Mutating a minibinder against a DHH family phosphoesterase

The target is a DHH family phosphoesterase from Corynebacterium.

Target sequence: MGADIQQINHNLFDAYSLDDMRLIGQVLAALRTEQSTHKSTRSNANIVIACVHHWMIEGHSRDAVESIADYVRGLYGVDLAVVLKEYSPETWTISLRSDSWDVVAVARKCGGGGHVHAAGMTLHGTEQEIIGSIMAAVAAAAETAKL

Starting minibinder: MKFKFVLASEKAAEHFKNSKIKDNKLVKEFKKKDGNYEIIFESDDEIDDDLEMVLDMIAWDFRDYLSKGEATIKYIED

In silico complex, binder last:
């Protein structure tokens, strides 16, 4: 118990190499925002998108990539947090999180699943195609009052 | 919630059998069907970060197989 606590504290403070920290910084600095334009929802609903490309991942641990998702999920004032992880070229593992929206409704339109506040899917395509699919699913879910 | 993990090559199946993922507590079924291996992952709770973690572990560990179509993740409605 005691040795485990000391080891856990050490890992929490010294978990990342300088290169890992640079990866995290690159992704967070490039965060995108999108706005909902659907009039039947609250205007200016904020959607944040983090994108981790396959070439950024080379030489990094899954833990470093996952920490990016944790930062994005913790953003204040965000209606929908989207994390795109391209673990292989044009193959994306996607996480959706929201405190206020029914994100499984969005995920289901993309062939995914989950629960009301945390959902995911696997999609294939370019970054532009993936973001387009997600935004279309958001618009469709908002039209049926699922958000 | 549950999902089905389909392994369509013997190489992908052997990779799974040698992984720690096969021993994950969320594995409910593992069977061979029509030349494929099918694994069912299921969470007993409606909110389960463990299911999302396993999905991410699979996506990471099997990324080459997923990109080649030799592995597939299918979400299942209850």
């Amino acid at each position: 118990m005691g040795a485990d606590i000391q080891q856990i504290n050490h890992n929490l403070f010294d978990a990342y190499s300088l290169d890992d920290m640079r990866l995290i910084g690159q992704v967070l600095a490039a965060l995108r925002t999108e706005q909902s334009t659907h009039k039947s929802t609250r205007s200016n609903a904020n959607i944040v998108i983090a994108c981790v490309h396959h070439w950024m991942i080379e030489g990094h641990s899954r833990d470093a990539v996952e920490s990016i998702a944790d930062y994005v999920r913790g953003l204040y004032g965000v209606d929908l947090a989207v994390v795109l992880k391209e673990y292989s070229p044009e193959t994306w593992t996607i996480s959706l999180r929201s405190d206020s929206w029914d994100v499984v409704a969005v995920a289901r339109k993309c062939g995914g699943g989950g629960h009301v506040h945390a959902a995911g899917m696997t999609l294939h395509g370019t970054e532009q195609e993936i973001i387009g699919s997600i935004m279309a699913a958001v618009a469709a879910a908002a039209e049926t009052a699922k958000l | 919630m549950k999902f089905k993990f389909v392994l369509a090559s013997e190489k992908a199946a052997e990779h799974f059998k040698n992984s720690k993922i096969k021993d994950n507590k969320l594995v409910k079924e593992f069977k061979k069907k029509d030349g494929n291996y099918e694994i069912i992952f299921e969470s007993d709770d409606e909110i389960d970060d463990d299911l999302e973690m396993v999905l991410d572990m699979i996506a990471w560990d099997f990324r080459d197989y997923l990109s080649k179509g030799e592995a597939t993740i299918k979400y299942i409605e209850d």

All structures and binding effects described here are inferred by computation, not observed in experiments.

1. What do arginine in place of Ala59 and isoleucine in place of Ser67, both in the binder's second helix, do to the starting design? They are predicted to weaken binding greatly. Ala59 rests against target Tyr87 and Thr93, while Ser67 grazes Ser88 and Thr91. The mutant has no reliable pose, perhaps because arginine overfills alanine's space. The starting design remains the current lead.

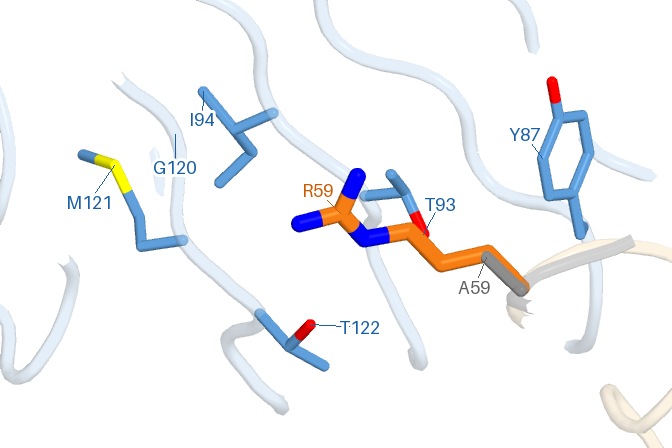
Arginine in place of Ala59, overlaid on the earlier pose near target Tyr87 and Thr93, with the old side chain gray, the new one orange and target residues blue. Here and below, any dashes link polar atoms that lie close in one sampled model; a bond that most other predictions lack is treated as absent in the text.

2. How does that helix take lysine in place of Met57 and serine in place of Arg63? The pair is predicted to be very damaging, and no dependable pose emerges. Met57 brushes target Arg62, which might repel a lysine. Arg63 lies against target Tyr87 and makes a backbone hydrogen bond with Ser88; serine is probably too short to preserve that packing.

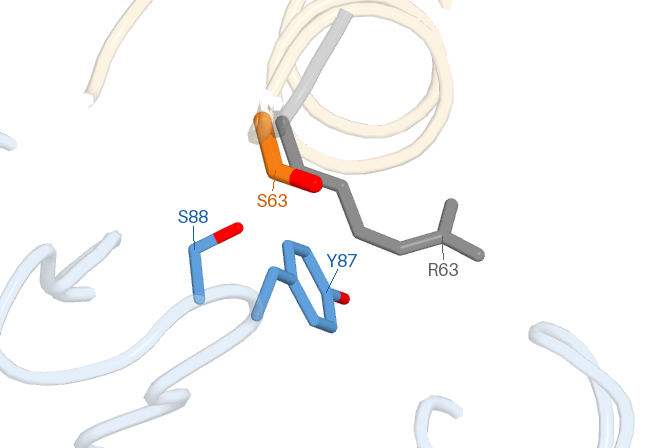
Serine in place of Arg63, overlaid on the earlier pose beside target Tyr87 and Ser88.

3. What about methionine in place of Ala59, with threonine in place of Ser67? Binding is predicted to diminish. The pose is again uncertain, consistent with limited room against target Tyr87 and Thr93, though either mutation could be responsible.

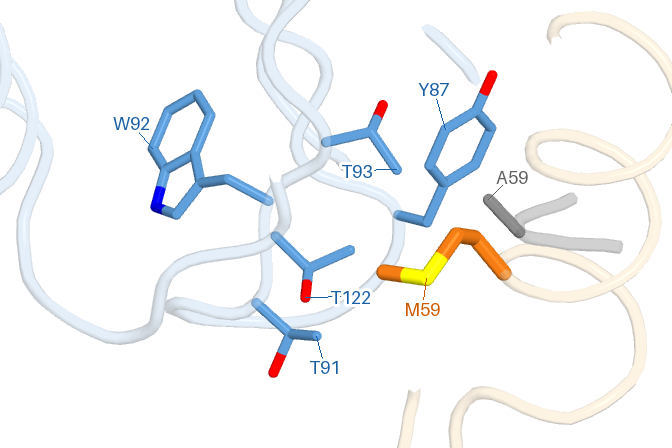
Methionine in place of Ala59, near target Tyr87 and Thr93.

4. What does threonine in place of Ser67 do alone? It is predicted to weaken binding. Threonine turns a glancing contact into hydrogen bonds with target Ser88 and Thr91, but binder Asp56 loses its salt bridge to target Arg62, and binder Ala59 and Trp60 each lose a packing contact. The gain at the helix's end seems to come at the expense of its middle.

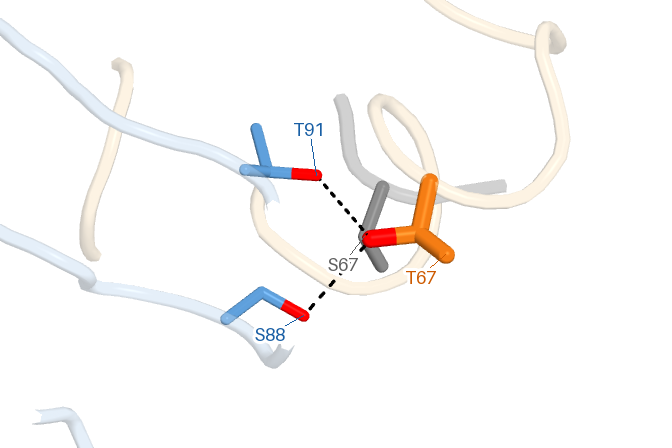
Threonine in place of Ser67, beside target Ser88 and Thr91.

5. How does the binder fare with tyrosine in place of Phe16 in its first helix, glutamate in place of loop residue Asp48 and glutamate in place of Ser67? This mutant is predicted to diminish binding. Position 16 makes no lasting target contact with either ring, position 48 still only skims target His115, and Glu67 settles against target Ser88. These contacts do not explain the decline.

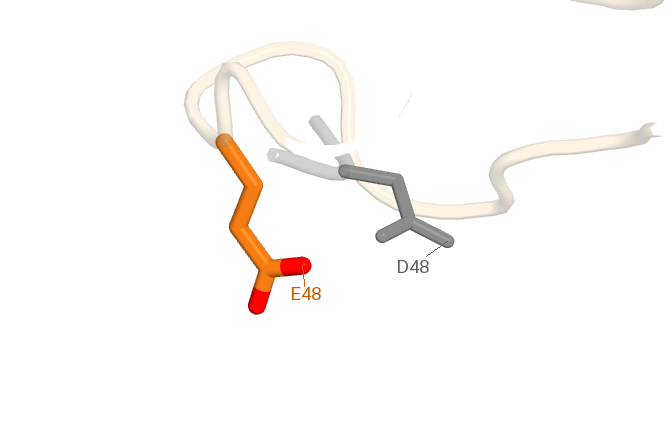
Glutamate in place of Asp48, with no target residue close enough to draw.

6. What follows from asparagine in place of Met1 in the binder's first strand, with methionine in place of Ile47 and glutamate in place of Asp48 in the loop? Together they are predicted to strengthen binding, and this mutant becomes the current lead. Where Met1 packed against target Gly114, Asn1 hydrogen-bonds to its backbone, which glycine leaves accessible. Glu48 takes over from Ile47 against target His115, while binder Glu77 loses its salt bridge to target Arg108. No single mutation can be credited.

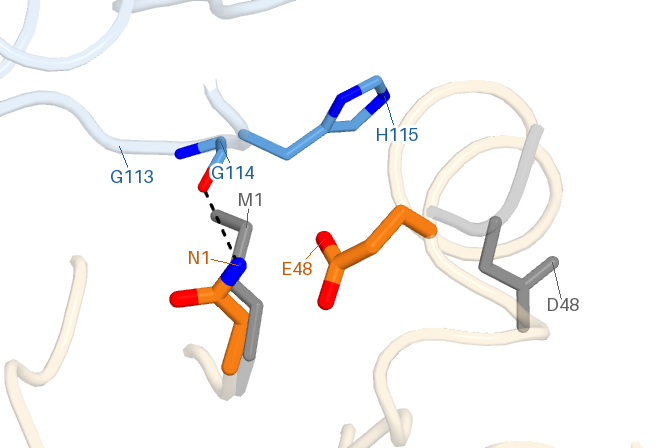
Asparagine in place of Met1 and glutamate in place of Asp48, near target Gly114 and His115.

7. What does histidine in place of Leu55 bring to the second helix? It is predicted to boost binding and joins the current lead. Leucine had no steady target contact, whereas histidine packs against target Met121 and hydrogen-bonds to Thr122. A flat ring with polar nitrogens can do both jobs, which probably explains the gain. Binder Tyr75 gives up its own contact with Met121, and binder Asp49 gains a hydrogen bond to target His115.

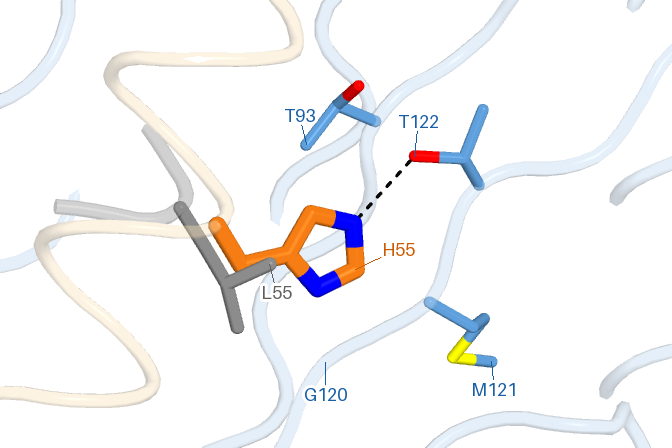
Histidine in place of Leu55, beside target Met121 and Thr122.

8. What happens with isoleucine in place of Glu48 and, in the second helix, lysine in place of Glu52? Binding is predicted to weaken sharply. Ile48 adds target Gly114 to the existing His115 contact, but Lys52 replaces a salt bridge to target Arg97 with a meeting of like charges, a plausible cause. Binder Asn1 and Asp49 also lose their hydrogen bonds to the target.

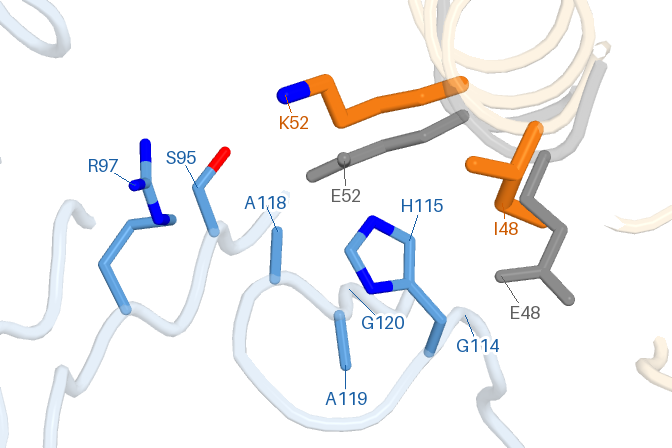
Lysine in place of Glu52 and isoleucine in place of Glu48, near target Arg97, Gly114 and His115.

9. And lysine in place of Glu48, by itself? This mutation is predicted to be highly damaging. Lysine keeps the packing against target His115 and adds a backbone hydrogen bond, while binder Asp49 loses its bond to that histidine. So modest an exchange hardly explains the drop; this loop may prefer negative charge.

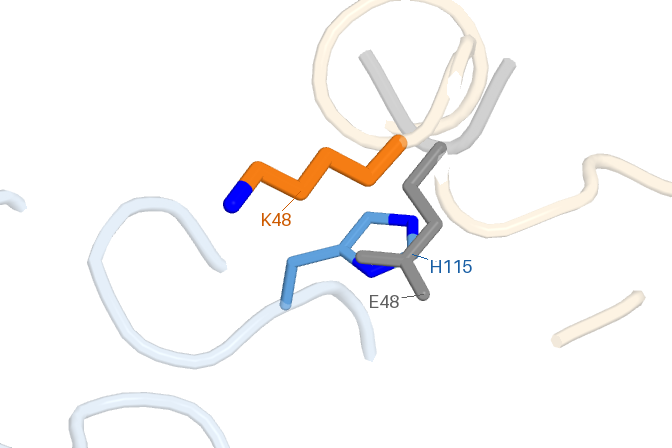
Lysine in place of Glu48, beside target His115.

10. What comes of leucine in place of Asp56, in the second helix, and threonine in place of Tyr75, in the fourth strand? They are predicted to diminish binding severely, leaving no trustworthy pose. Despite the like charge of target Glu66 nearby, Asp56 forms salt bridges with target Arg62 and Lys85 and hydrogen-bonds to Tyr87, none of which leucine's side chain can do. Threonine also removes the ring covering target Gly112 and Gly113.

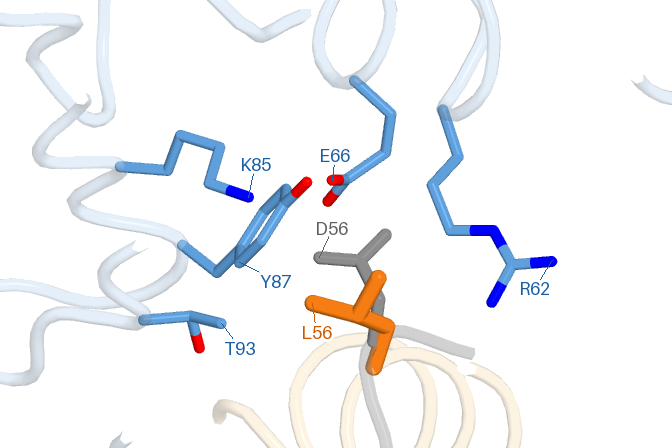
Leucine in place of Asp56, among target Arg62, Glu66, Lys85 and Tyr87.

11. How do arginine in place of Glu48 and aspartate in place of Glu52 compare with the current lead? They are predicted to weaken binding greatly. Without a credible pose, the cause is uncertain. Arginine puts positive charge where Glu48 met target His115, and the shorter aspartate may struggle to reach target Arg97 and Ala119 as Glu52 does.

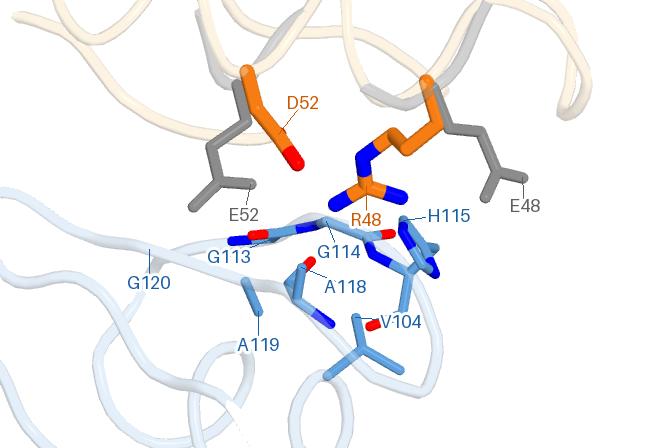
Aspartate in place of Glu52 and arginine in place of Glu48, overlaid on the earlier pose near target His115, Ala118 and Ala119.

12. What if the binder has glutamine in place of His55, glutamine in place of Ala59 and serine in place of Tyr75? The combination is predicted to be damaging. The binder shifts, and each new residue finds target hydrogen bonds: Gln55 with Arg97 and Ala118, Gln59 with Lys85, Ile94 and Ser95, and Ser75 with Gly114. These apparently fail to repay the loss of both rings' contacts and of binder Glu52's salt bridge to Arg97.

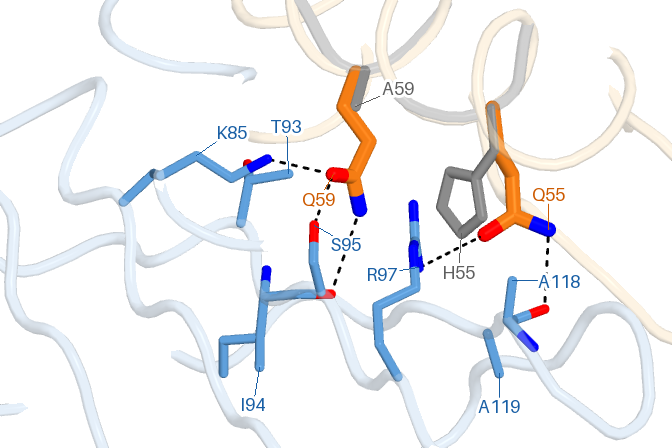
Glutamine in place of both Ala59 and His55, near target Lys85, Ser95 and Arg97, with the old binder overlaid on the new pose.

13. What is the effect of isoleucine in place of Glu48 with phenylalanine in place of Trp60, in the second helix? Predicted binding diminishes steeply. Tryptophan spans target Ile57, Ser61, Arg62 and Tyr87, but the smaller ring reaches only the last two. Ile48 again touches target Gly114 and His115 as binder Asn1 and Asp49 lose their hydrogen bonds, so either mutation may be to blame.

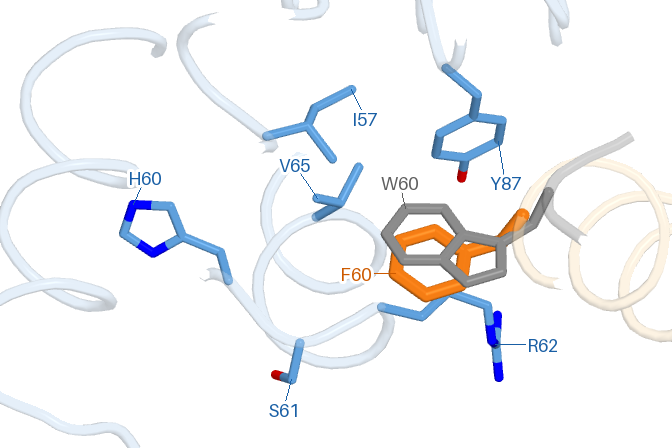
Phenylalanine in place of Trp60, near target Ile57, Ser61, Arg62 and Tyr87.

14. How does asparagine in place of His55 fare? It is predicted to weaken binding. Asparagine merely brushes target Thr93, giving up histidine's contacts with target Met121 and Thr122, and binder Asn1 loses its hydrogen bond. Polarity without the ring's reach seems insufficient.

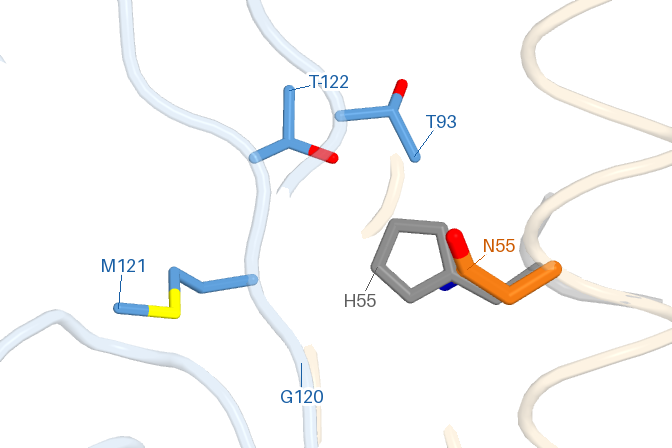
Asparagine in place of His55, near target Thr93, Met121 and Thr122.

15. What about glutamate in place of Asp44, in a binder loop, and glutamate in place of Ser67? The pair is predicted to be advantageous and enters the current lead. Position 44 has no steady target contact before or after. Glu67 packs against target Ser88, which serine only grazed, while binder Asp49's bond to target His115 disappears. Glu67 packed the same way in the fifth mutant, so that contact alone does not explain the gain.

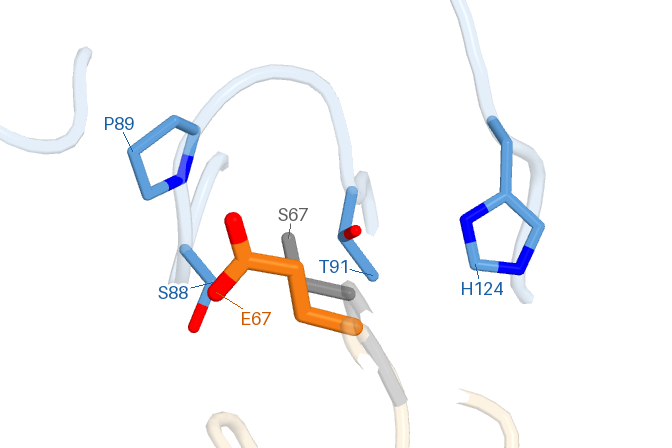
Glutamate in place of Ser67, near target Ser88, Pro89 and Thr91.

16. What does isoleucine in place of Tyr75 do? It is predicted to diminish binding greatly. Isoleucine still touches target Gly112 and Gly113, but binder His55 loses target Met121 and Thr122, and binder Glu52 loses target Ala119. Tyrosine's flat ring may lie along the glycines in a way that keeps the second helix seated.

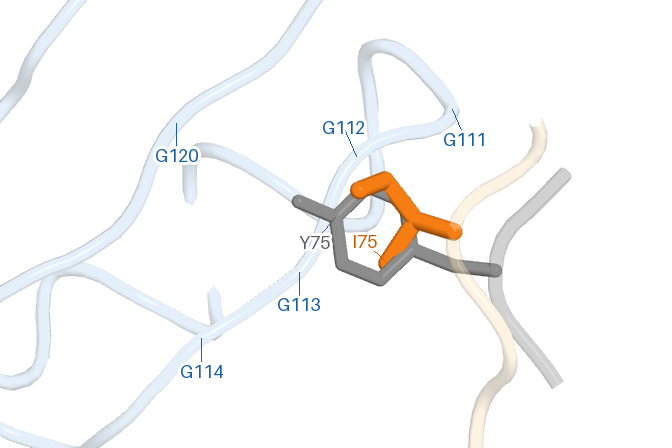
Isoleucine in place of Tyr75, beside target Gly112 and Gly113.

The best design is the fifteenth mutant, which carries Asn1, Glu44, Met47, Glu48, His55 and Glu67. It has a confidently modelled interface and is predicted to bind far more strongly than the starting design.

Final sequence: NKFKFVLASEKAAEHFKNSKIKDNKLVKEFKKKDGNYEIIFESEDEMEDDLEMVHDMIAWDFRDYLEKGEATIKYIED

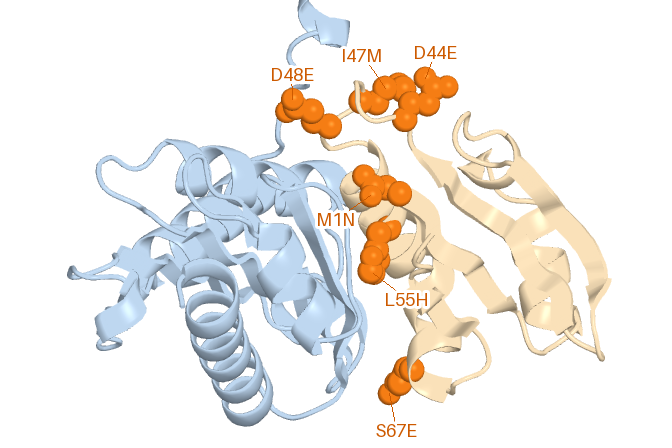
The final complex, with the target pale blue, the binder pale orange and side chains that differ from the start as orange spheres.

For this target, the predictions favor an interface carried by the binder's second helix. They favor acids facing the target's basic residues: Glu52 against Arg97, and Asp56 between Arg62 and Lys85. Around target Tyr87 they favor a small residue at binder position 59, a broad tryptophan at 60 and a long arginine at 63, although these positions, like 52 and 56, were changed only in combinations. Single mutations give firmer support to two binder rings: His55 against target Met121 and Thr122, and Tyr75 over the target's glycine-rich loop.

The predictions disfavor positive charge at binder position 48 and threonine at 67, and probably also lysine at 52, bulk at 59 and a hydrophobic residue at 56. New hydrogen bonds appear to be a poor trade when they come with the loss of the helix's salt bridges and packing.